# Reading a Nanobody Interface on a Siderophore-Interacting Protein

## The strand face and its rim

The surface that the binder covers is a broad face of β strands, greasy in places and ringed by loops rich in charge. It belongs to a siderophore-interacting protein from Agromyces, and the chain shown may be one domain of it. The binder is a nanobody, numbered here straight along its chain rather than by an antibody scheme.

Target sequence: MRYHAVHEFRVAAEHGDVGRLEAALDPEVAVVVESREPGRSRARVVKGVRDAITVLVHGMAARAGRRIVERSVNGQAGLLVTQDGEATALVNVDFTGSRVSVVWIRVRPDLLRHWNRV

Starting binder sequence: QVQLVESGGGSVQAGGSLRLSCAASGSIGDIYTMGWYRQAPGKQRELVAAINSDDYKKYADFVKGRFTISRDNAKNTVYLQMNSLKPEDTAVYYCKAFVDQDFDYIGTEDYWGQGTQVTVSS

A model of the two together, with the target as the first chain:
Amino acid sequence: MRYHAVHEFRVAAEHGDVGRLEAALDPEVAVVVESREPGRSRARVVKGVRDAITVLVHGMAARAGRRIVERSVNGQAGLLVTQDGEATALVNVDFTGSRVSVVWIRVRPDLLRHWNRV
Amino acid sequence: QVQLVESGGGSVQAGGSLRLSCAASGSIGDIYTMGWYRQAPGKQRELVAAINSDDYKKYADFVKGRFTISRDNAKNTVYLQMNSLKPEDTAVYYCKAFVDQDFDYIGTEDYWGQGTQVTVSS
Repeated sequence: MRYHAVHEFRVAAEHGDVGRLEAALDPEVAVVVESREPGRSRARVVKGVRDAITVLVHGMAARAGRRIVERSVNGQAGLLVTQDGEATALVNVDFTGSRVSVVWIRVRPDLLRHWNRV
Repeated sequence: QVQLVESGGGSVQAGGSLRLSCAASGSIGDIYTMGWYRQAPGKQRELVAAINSDDYKKYADFVKGRFTISRDNAKNTVYLQMNSLKPEDTAVYYCKAFVDQDFDYIGTEDYWGQGTQVTVSS
């Protein structure tokens, strides 16, 4: 189980903590951002630590009304981004070794442009 | 209510090849991501390769072009072609499916297969 590592990732992202994110992310990390609805738009793939941090901070750092909820489903930790209590994105992370190798983000279709502006 | 059935594991000598298959069945709704993970003794489960619904493929660094993930959407089946196998690839290989049944707090679930042993001898 990787609950502690997912928690550390969530805290780093929620605080916009670049240093902690650099420590958590694999050098070849990918962030995959896609719409929940099929055919709405193609997935955006952002590669590398610097560009990944930019997207993650933009979409996940704490702001008025934005919160990140950790969820345990079938023994796997996941993250739900909410705005004023409403779900806006699902976030899952996968690890290779001790570092996050890919972040999968599924966003509410009306919010995809917001995620893609950085 | 998603079941994953893995097949194709076994024992091979270094340099050999294996092809893993994972078929998803049951209430397979919107499967977003399928992938292969491995766990060697004393280590944590780690990503080997994953594929999303848009056919984007992510491989772990240790794969280095030796493995290929593919997906048959009609059969909800994912494959892992493993070539040039090394002793350090020895592990239990698990299939995972990420299924989004309900966006707003309920029904986002990871489903795991039972695992299949891959053993690579020197």

Every structure and every binding outcome below comes from computation; nothing has been measured.

On the target, Val32, Val45 and Trp104 offer a nonpolar patch. Arg36, Arg42 and Arg106 bring positive charge, and Glu28, Glu34 and Asp94 bring negative charge. In the starting model, the binder's Tyr56 packs against the nonpolar patch, its Lys96 pairs with target Asp94, and its framework residue Leu47 runs along target Phe95 and Thr96. Each variant below is built on the running best, the best design so far.

## Trp104 and the reach of CDR3

The first variant combines four substitutions: Thr33 to Val, Asn52 to Lys, Phe98 to Lys and Tyr105 to Arg. Judged against the running best, the set is predicted to confer greatly diminished binding to the target, so the starting design stands. Before the change, Thr33 and Asn52 touch target Trp104, Phe98 packs on Asn92, and the backbone of Tyr105 hydrogen-bonds to Arg71. Afterward the model settles on no dependable arrangement. Three added positive charges near an arginine-rich surface may be part of the trouble, but the four changes cannot be separated.

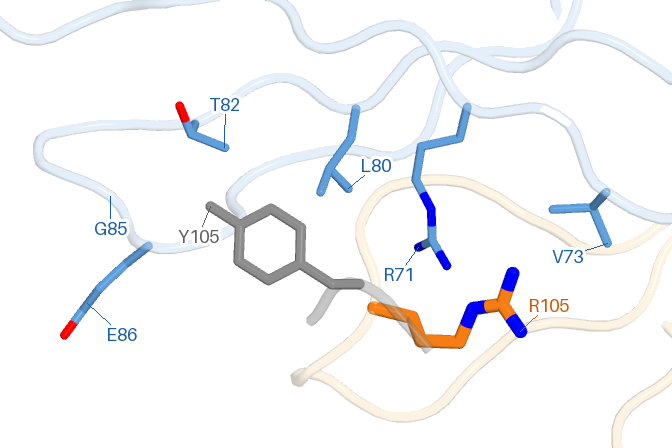
Binder Tyr105 to Arg, with the old side chain gray, the new one orange and target residues including Arg71 and Val73 blue; the variant is laid onto the earlier pose. Each close-up shows one of several predicted models, with close polar atoms joined by dashes; the text counts only contacts that most of the models share.

The next variant pairs Asp102 to Glu with Asp110 to Trp, both in CDR3. With the pair installed, the binder will prove a superior binder, by prediction, and it becomes the running best. Residue 102 has little to do with the target before or after. At 110, the backbone hydrogen bond to target Asn74 survives, while the new Trp packs on Val73, Gln76 and Asn92 and hydrogen-bonds to Asn92. A large aromatic plausibly uses this surface better than a small acid, though the pair was tested together.

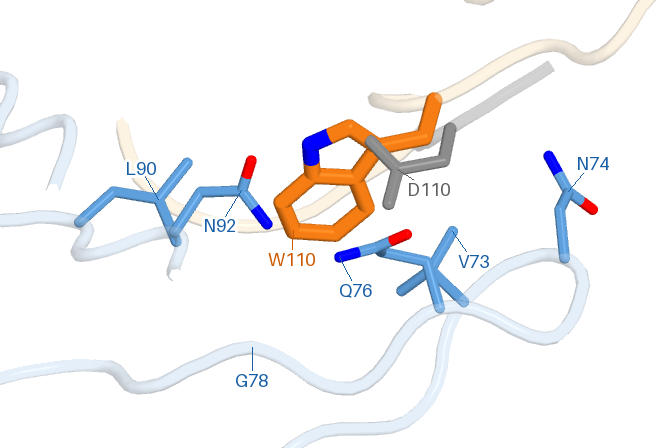
Binder Asp110 to Trp beside target Val73, Asn74, Gln76 and Asn92.

Now Tyr56 to Gly in CDR2 joins Ile106 to Met in CDR3. Checked in silico, the double substitution looks like a severe binder downgrade, and it is dropped. Tyr56 had packed on target Val32, Val45 and Trp104, and Ile106 on Leu80; the variant yields no trustworthy pose. Glycine has no side chain to cover the nonpolar patch, which probably matters, but Met106 may contribute.

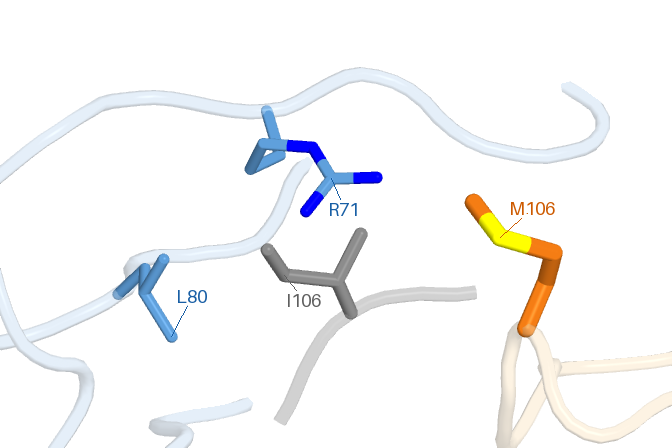
Binder Ile106 to Met near target Arg71 and Leu80, with the variant laid onto the earlier pose.

Four substitutions follow together: Asn52 to Trp, Phe98 to Glu, Asp104 to Pro and Tyr105 to Phe. With them, binding comes out far weaker than for the running best, according to the model, and the running best is kept. The new side chains do find partners: Trp52 packs on target Glu34 and Trp104, and Glu98 forms a salt bridge with Arg106. Yet the whole binder shifts, and Tyr56 loses Val32 while Asp54 loses its hydrogen bond to the backbone of Ala43. New contacts seem not to repay the old ones, and no single substitution can be blamed.

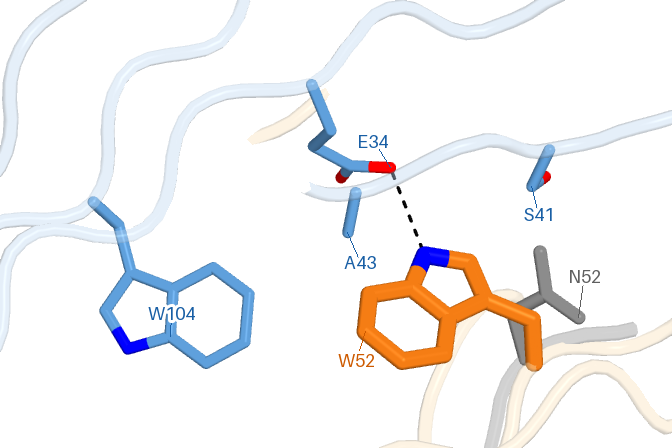
Binder Asn52 to Trp near target Glu34, Ala43 and Trp104, with the old binder laid onto the new pose.

## The end of CDR3 and the Lys58 edge

Tyr111 to Ile is a single substitution near the end of CDR3. What it does, basically, is reduce binding, and by a large margin in the prediction; it is not carried forward. Both side chains only graze target Asn74. The visible losses lie in the framework, where Gln44 leaves Arg2, Glu46 gives up its hydrogen bond to the backbone of Gly97, and Leu47 loses its backbone pairing with Phe95. The contacts do not show how residue 111 causes this.

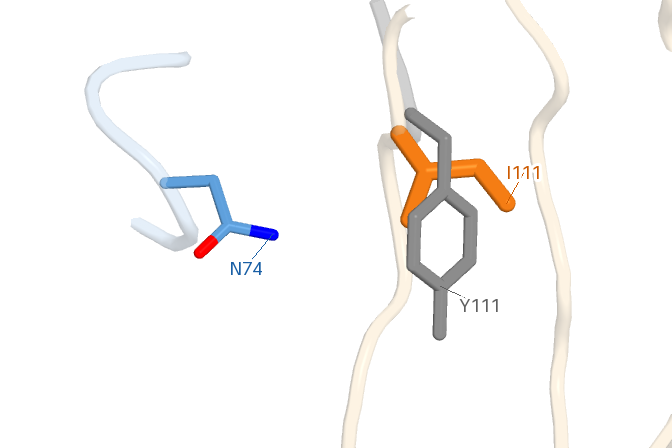
Binder Tyr111 to Ile beside target Asn74.

Lys58 to Tyr in CDR2 is tried with Asp100 to Gln in CDR3. Judged against the running best, the pair is expected to confer diminished binding to the target, and the running best remains. Lys58 had hydrogen-bonded to the backbone of target Glu28; Tyr58 instead packs on Ala30, Ser101 and Val102 and bonds to the backbone of Ser101. Asp100 had a salt bridge with Arg36, which neutral Gln cannot form. Binder Asp30 picks up that arginine, evidently without full compensation.

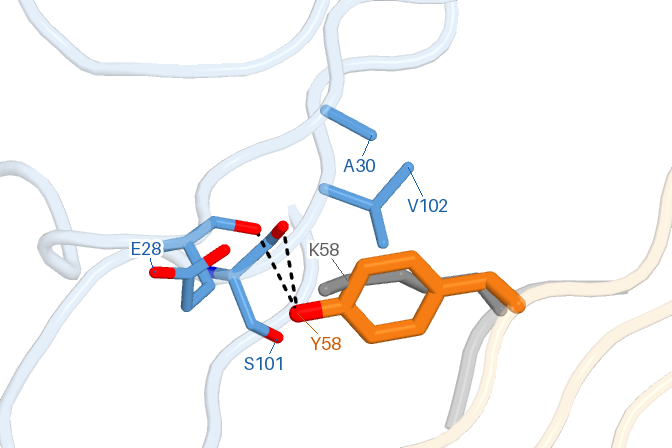
Binder Lys58 to Tyr near target Glu28, Ala30, Ser101 and Val102.

## The floor of CDR2

This variant carries Tyr56 to Met, Phe98 to Leu, Ile106 to Ser and Gly107 to Val. With all four installed, the binder will prove a far inferior binder, the computation suggests, and the set is rejected. Tyr56, Phe98 and Ile106 had packed on the target, the last two on Arg106 and Leu80; now no placement is reliable. Two aromatics are lost at once, a likely but unisolated cause.

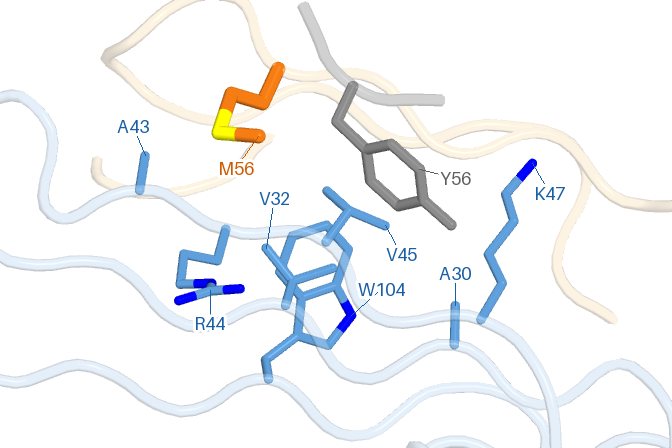
Binder Tyr56 to Met near target Val32, Val45 and Trp104.

Next come Tyr56 to Val, Tyr105 to Ile, Glu109 to Ile and Trp110 to Thr. Checked in silico, the quartet looks like a drastic binder downgrade, leaving the running best in place. Tyr56 had covered the nonpolar patch and Trp110 had packed on Val73, Gln76 and Asn92. The variant's pose is too uncertain to read. Replacing three aromatics with smaller side chains probably costs contact area, but the shares are unknown.

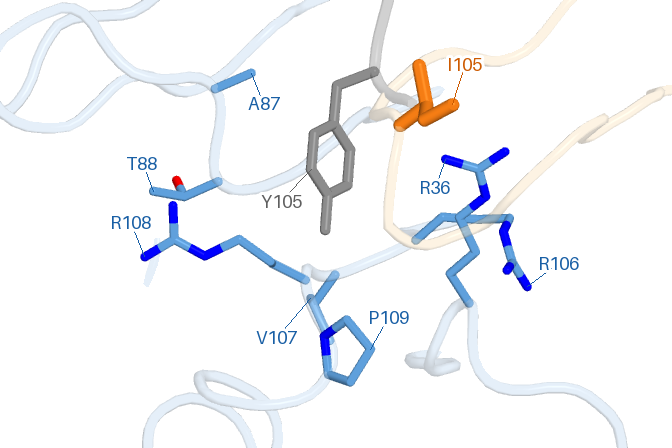
Binder Tyr105 to Ile near target Arg36, Ala87, Arg106 and Pro109, with the variant laid onto the earlier pose.

Ala50 to Glu is tested alone. With it, binding comes out much weaker than for the running best in the model, so Ala50 stays. This small residue sits against target Trp104. A larger, charged side chain probably fits poorly there, and the model no longer finds a firm pose.

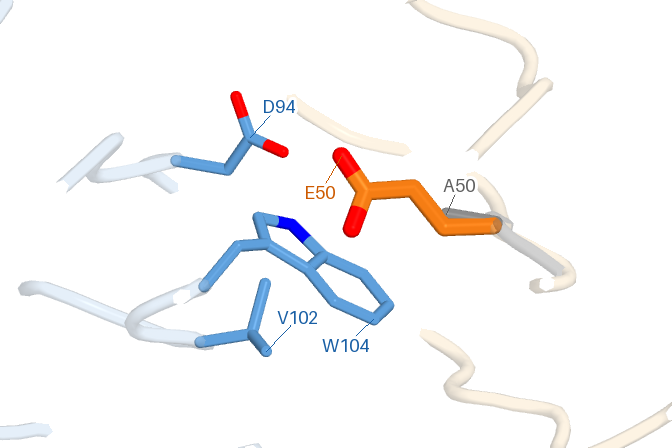
Binder Ala50 to Glu near target Asp94, Val102 and Trp104, with the variant laid onto the earlier pose.

Asn52 to Met is also tested alone. What it does, basically, is reduce binding, again heavily by prediction, and Asn52 is retained. Asn52 makes only light contact with target Val32, Glu34, Ala43 and Trp104, and the variant has no dependable pose. Perhaps the longer side chain crowds a tight spot; the contacts alone do not settle it.

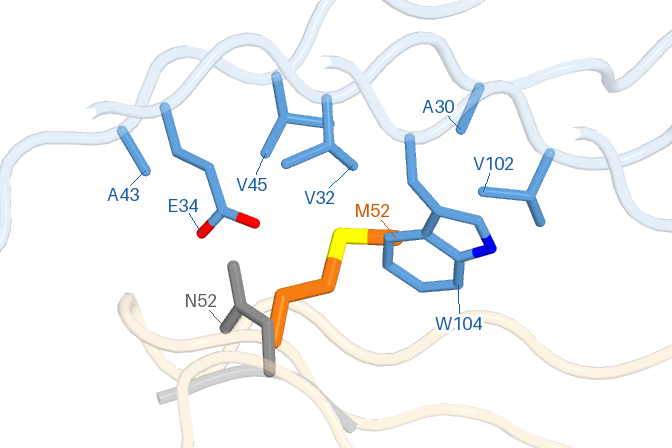
Binder Asn52 to Met near target Val32, Ala43, Val45 and Trp104.

## The CDR3 crown and the Ala43 loop

Asp104 to Leu changes the crown of CDR3. Judged against the running best, it is predicted to confer no real change in binding to the target, and it is not adopted. Asp104 merely brushes target Arg36, and Leu104 reaches nothing steadily. With so little contact to lose, a small effect makes sense.

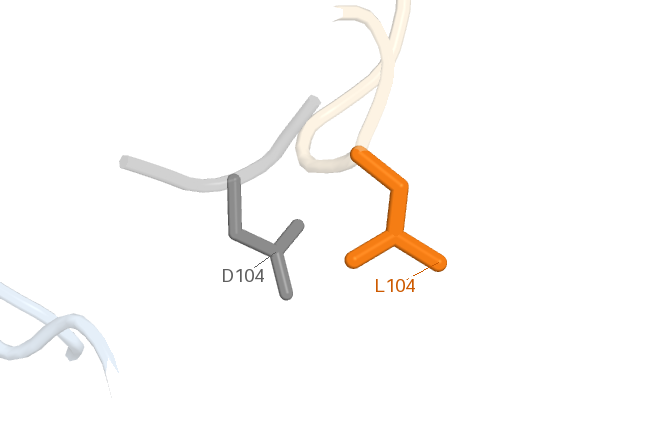
Binder Asp104 to Leu, with the old binder laid onto the new pose and no target residue close enough to be drawn.

Thr33 to Ile, Tyr56 to Phe, Lys58 to Asn and Phe103 to Ser arrive together. With this set installed, the binder will prove a far inferior binder, on the model's estimate, and it goes no further. Ile33 still packs on target Trp104, and Phe56 keeps Val32, Val45 and Trp104. Asn58, however, loses the hydrogen bond to the backbone of Glu28 and the contact with Ser101. That shorter side chain may hurt, but these contacts do not fully explain so large a drop.

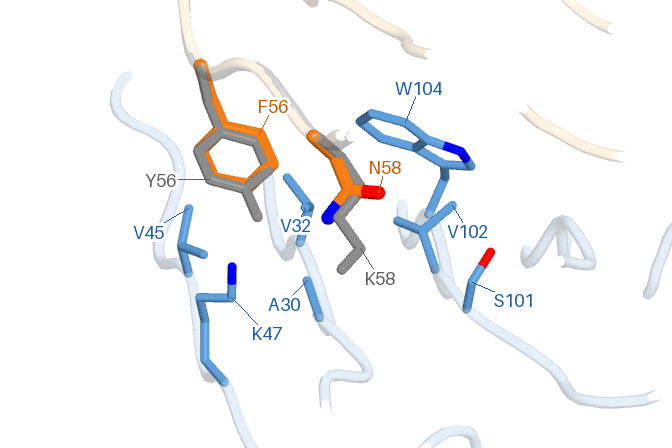
Binder Tyr56 to Phe and Lys58 to Asn near target Val32, Val45, Val102 and Trp104.

Asp54 to Leu is a lone substitution in CDR2. Checked in silico, it looks like a binder downgrade, and Asp54 is kept. Asp54 packs on target Arg42 and hydrogen-bonds to the backbone of Ala43. Leu54 packs on Ser41 and Ala43 but cannot make that hydrogen bond, a probable reason for the loss.

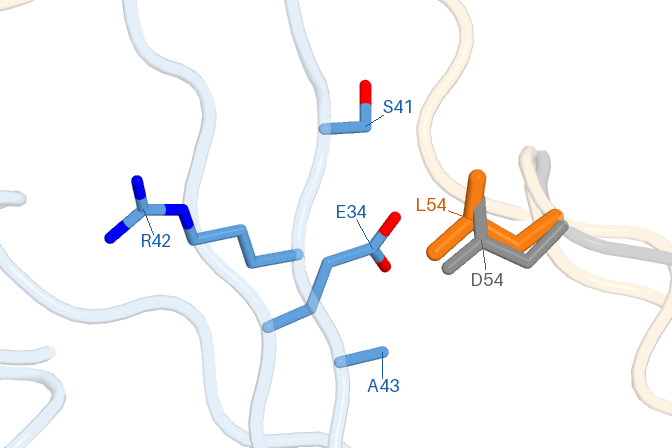
Binder Asp54 to Leu near target Ser41, Arg42 and Ala43.

Asn52 to Leu, Tyr56 to Leu, Lys58 to Ile and Trp110 to Tyr form the next variant. With them, binding comes out far weaker than for the running best, as modelled, and the set is discarded. Tyr110 still packs on target Val73 and Asn92, but Leu56 touches only Ala43, and Ile58 trades its polar contact for Val32 and Val45. The pose shifts, and framework contacts with Arg2 and Gly97 disappear. Greasy side chains alone do not seem to replace an aromatic and a lysine, though the four effects remain tangled.

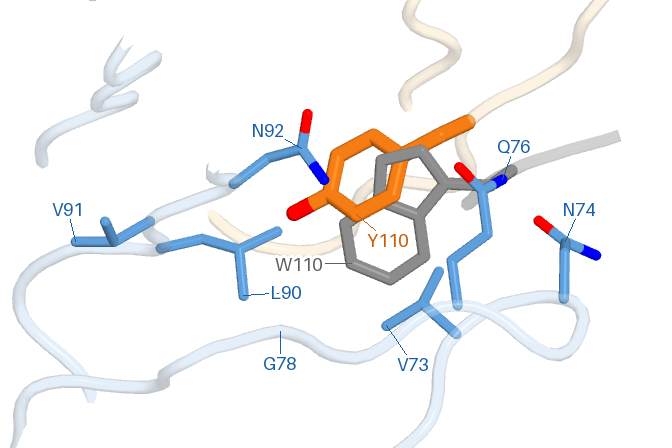
Binder Trp110 to Tyr near target Val73, Asn74, Gln76 and Asn92.

Gly107 to Asn is tried singly in CDR3. What it does, basically, is leave binding about as it was, by prediction, and the running best is unchanged. Neither residue steadily touches the target. Elsewhere Asp100 loses its salt bridge with Arg36 while Lys96 gains a hydrogen bond to Gln76, so gains and losses may roughly cancel.

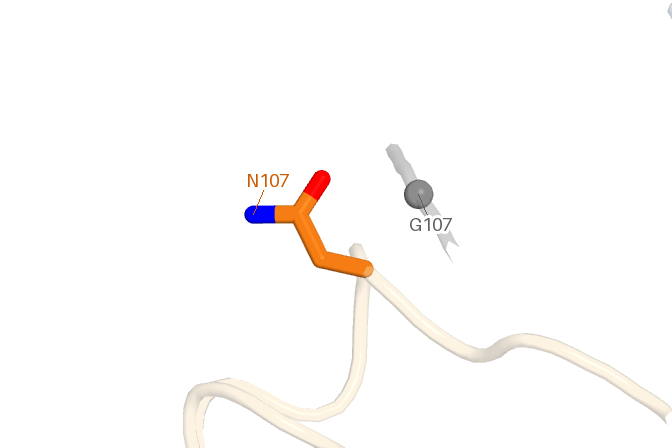
Binder Gly107 to Asn, with the old binder laid onto the new pose and no target residue close enough to be drawn.

## The valine patch and the Arg106 strand

Tyr56 to Trp is a single substitution. Judged against the running best, it is predicted to confer improved binding to the target, and it becomes the new running best. Tyr56 packs on target Val32, Val45 and Trp104; Trp56 keeps all three and adds Ala30 and Lys47. The larger aromatic surface is the likely benefit.

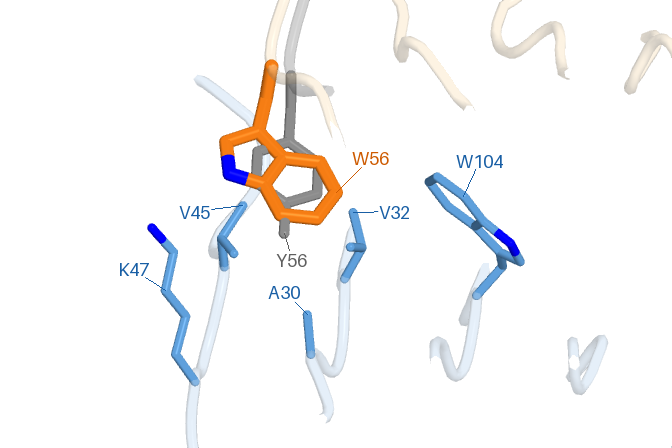
Binder Tyr56 to Trp near target Ala30, Val32, Val45, Lys47 and Trp104.

Gly29 to Val, Tyr32 to Ile, Phe103 to Tyr and Tyr105 to Trp are installed together. With the four in place, the binder will prove a superior binder, the model predicts, and they are carried forward. Val29 and Ile32 touch the target only lightly. Tyr103 packs on target Arg36, which its backbone also hydrogen-bonds. Trp105 goes from Arg108 alone to a run from Ala87 to Ala89 and from Arg106 to Pro109. That broad aromatic contact is the most visible gain, but the credit belongs to the group.

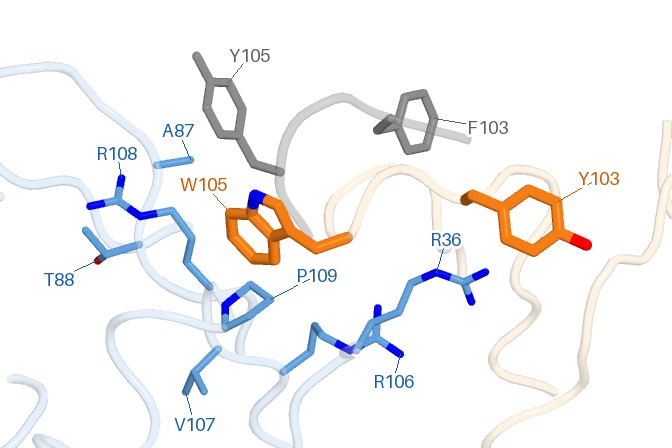
Binder Phe103 to Tyr and Tyr105 to Trp near target Arg36, Ala87, Arg106 and Pro109, with the old binder laid onto the new pose.

The last running best is thus the overall best, predicted to be far better than the start, with a confidently modelled interface. It carries Val29, Ile32, Trp56, Glu102, Tyr103, Trp105 and Trp110.

Final binder sequence: QVQLVESGGGSVQAGGSLRLSCAASGSIVDIITMGWYRQAPGKQRELVAAINSDDWKKYADFVKGRFTISRDNAKNTVYLQMNSLKPEDTAVYYCKAFVDQEYDWIGTEWYWGQGTQVTVSS

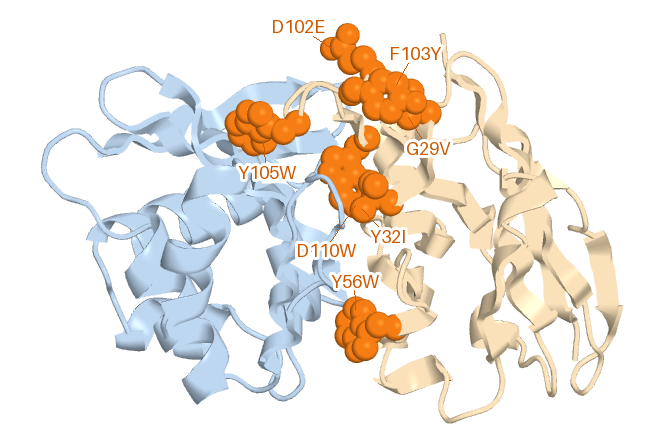
The whole final complex, with the target pale blue, the binder pale orange and the side chains that differ from the start shown as orange spheres.

## What this target wants from a binder

The predictions favor broad aromatics over the nonpolar parts of this surface. Position 56 is the clearest case: Trp beats Tyr on its own, over target Val32, Val45 and Trp104, while the sets carrying Gly, Met, Val, Leu or Phe there all fare far worse. Trp also appears in the improved sets at 110, by Val73 and Asn92, and at 105, along Ala87 to Pro109, although neither is isolated.

Close to Trp104, the predictions favor restraint. Ala50 should stay small and uncharged, and Asn52 is best left alone, since Met fails by itself and Lys, Trp and Leu fail in company.

At the rim, polar partners matter. Asp54 suits the backbone of Ala43, and losing it costs binding. Lys58, which reaches the backbone of Glu28, and Asp100, which pairs with Arg36, also look worth keeping, though both were changed only alongside other residues. Lys96, facing Asp94, was never varied.

Tyr111 deserves protection even though its contacts do not explain why. Positions 104 and 107 point away from steady contact and tolerate the single changes tried, so they offer little to gain. Above all, avoid trading aromatics for small or merely greasy side chains, and avoid giving up polar contacts at the rim without a replacement.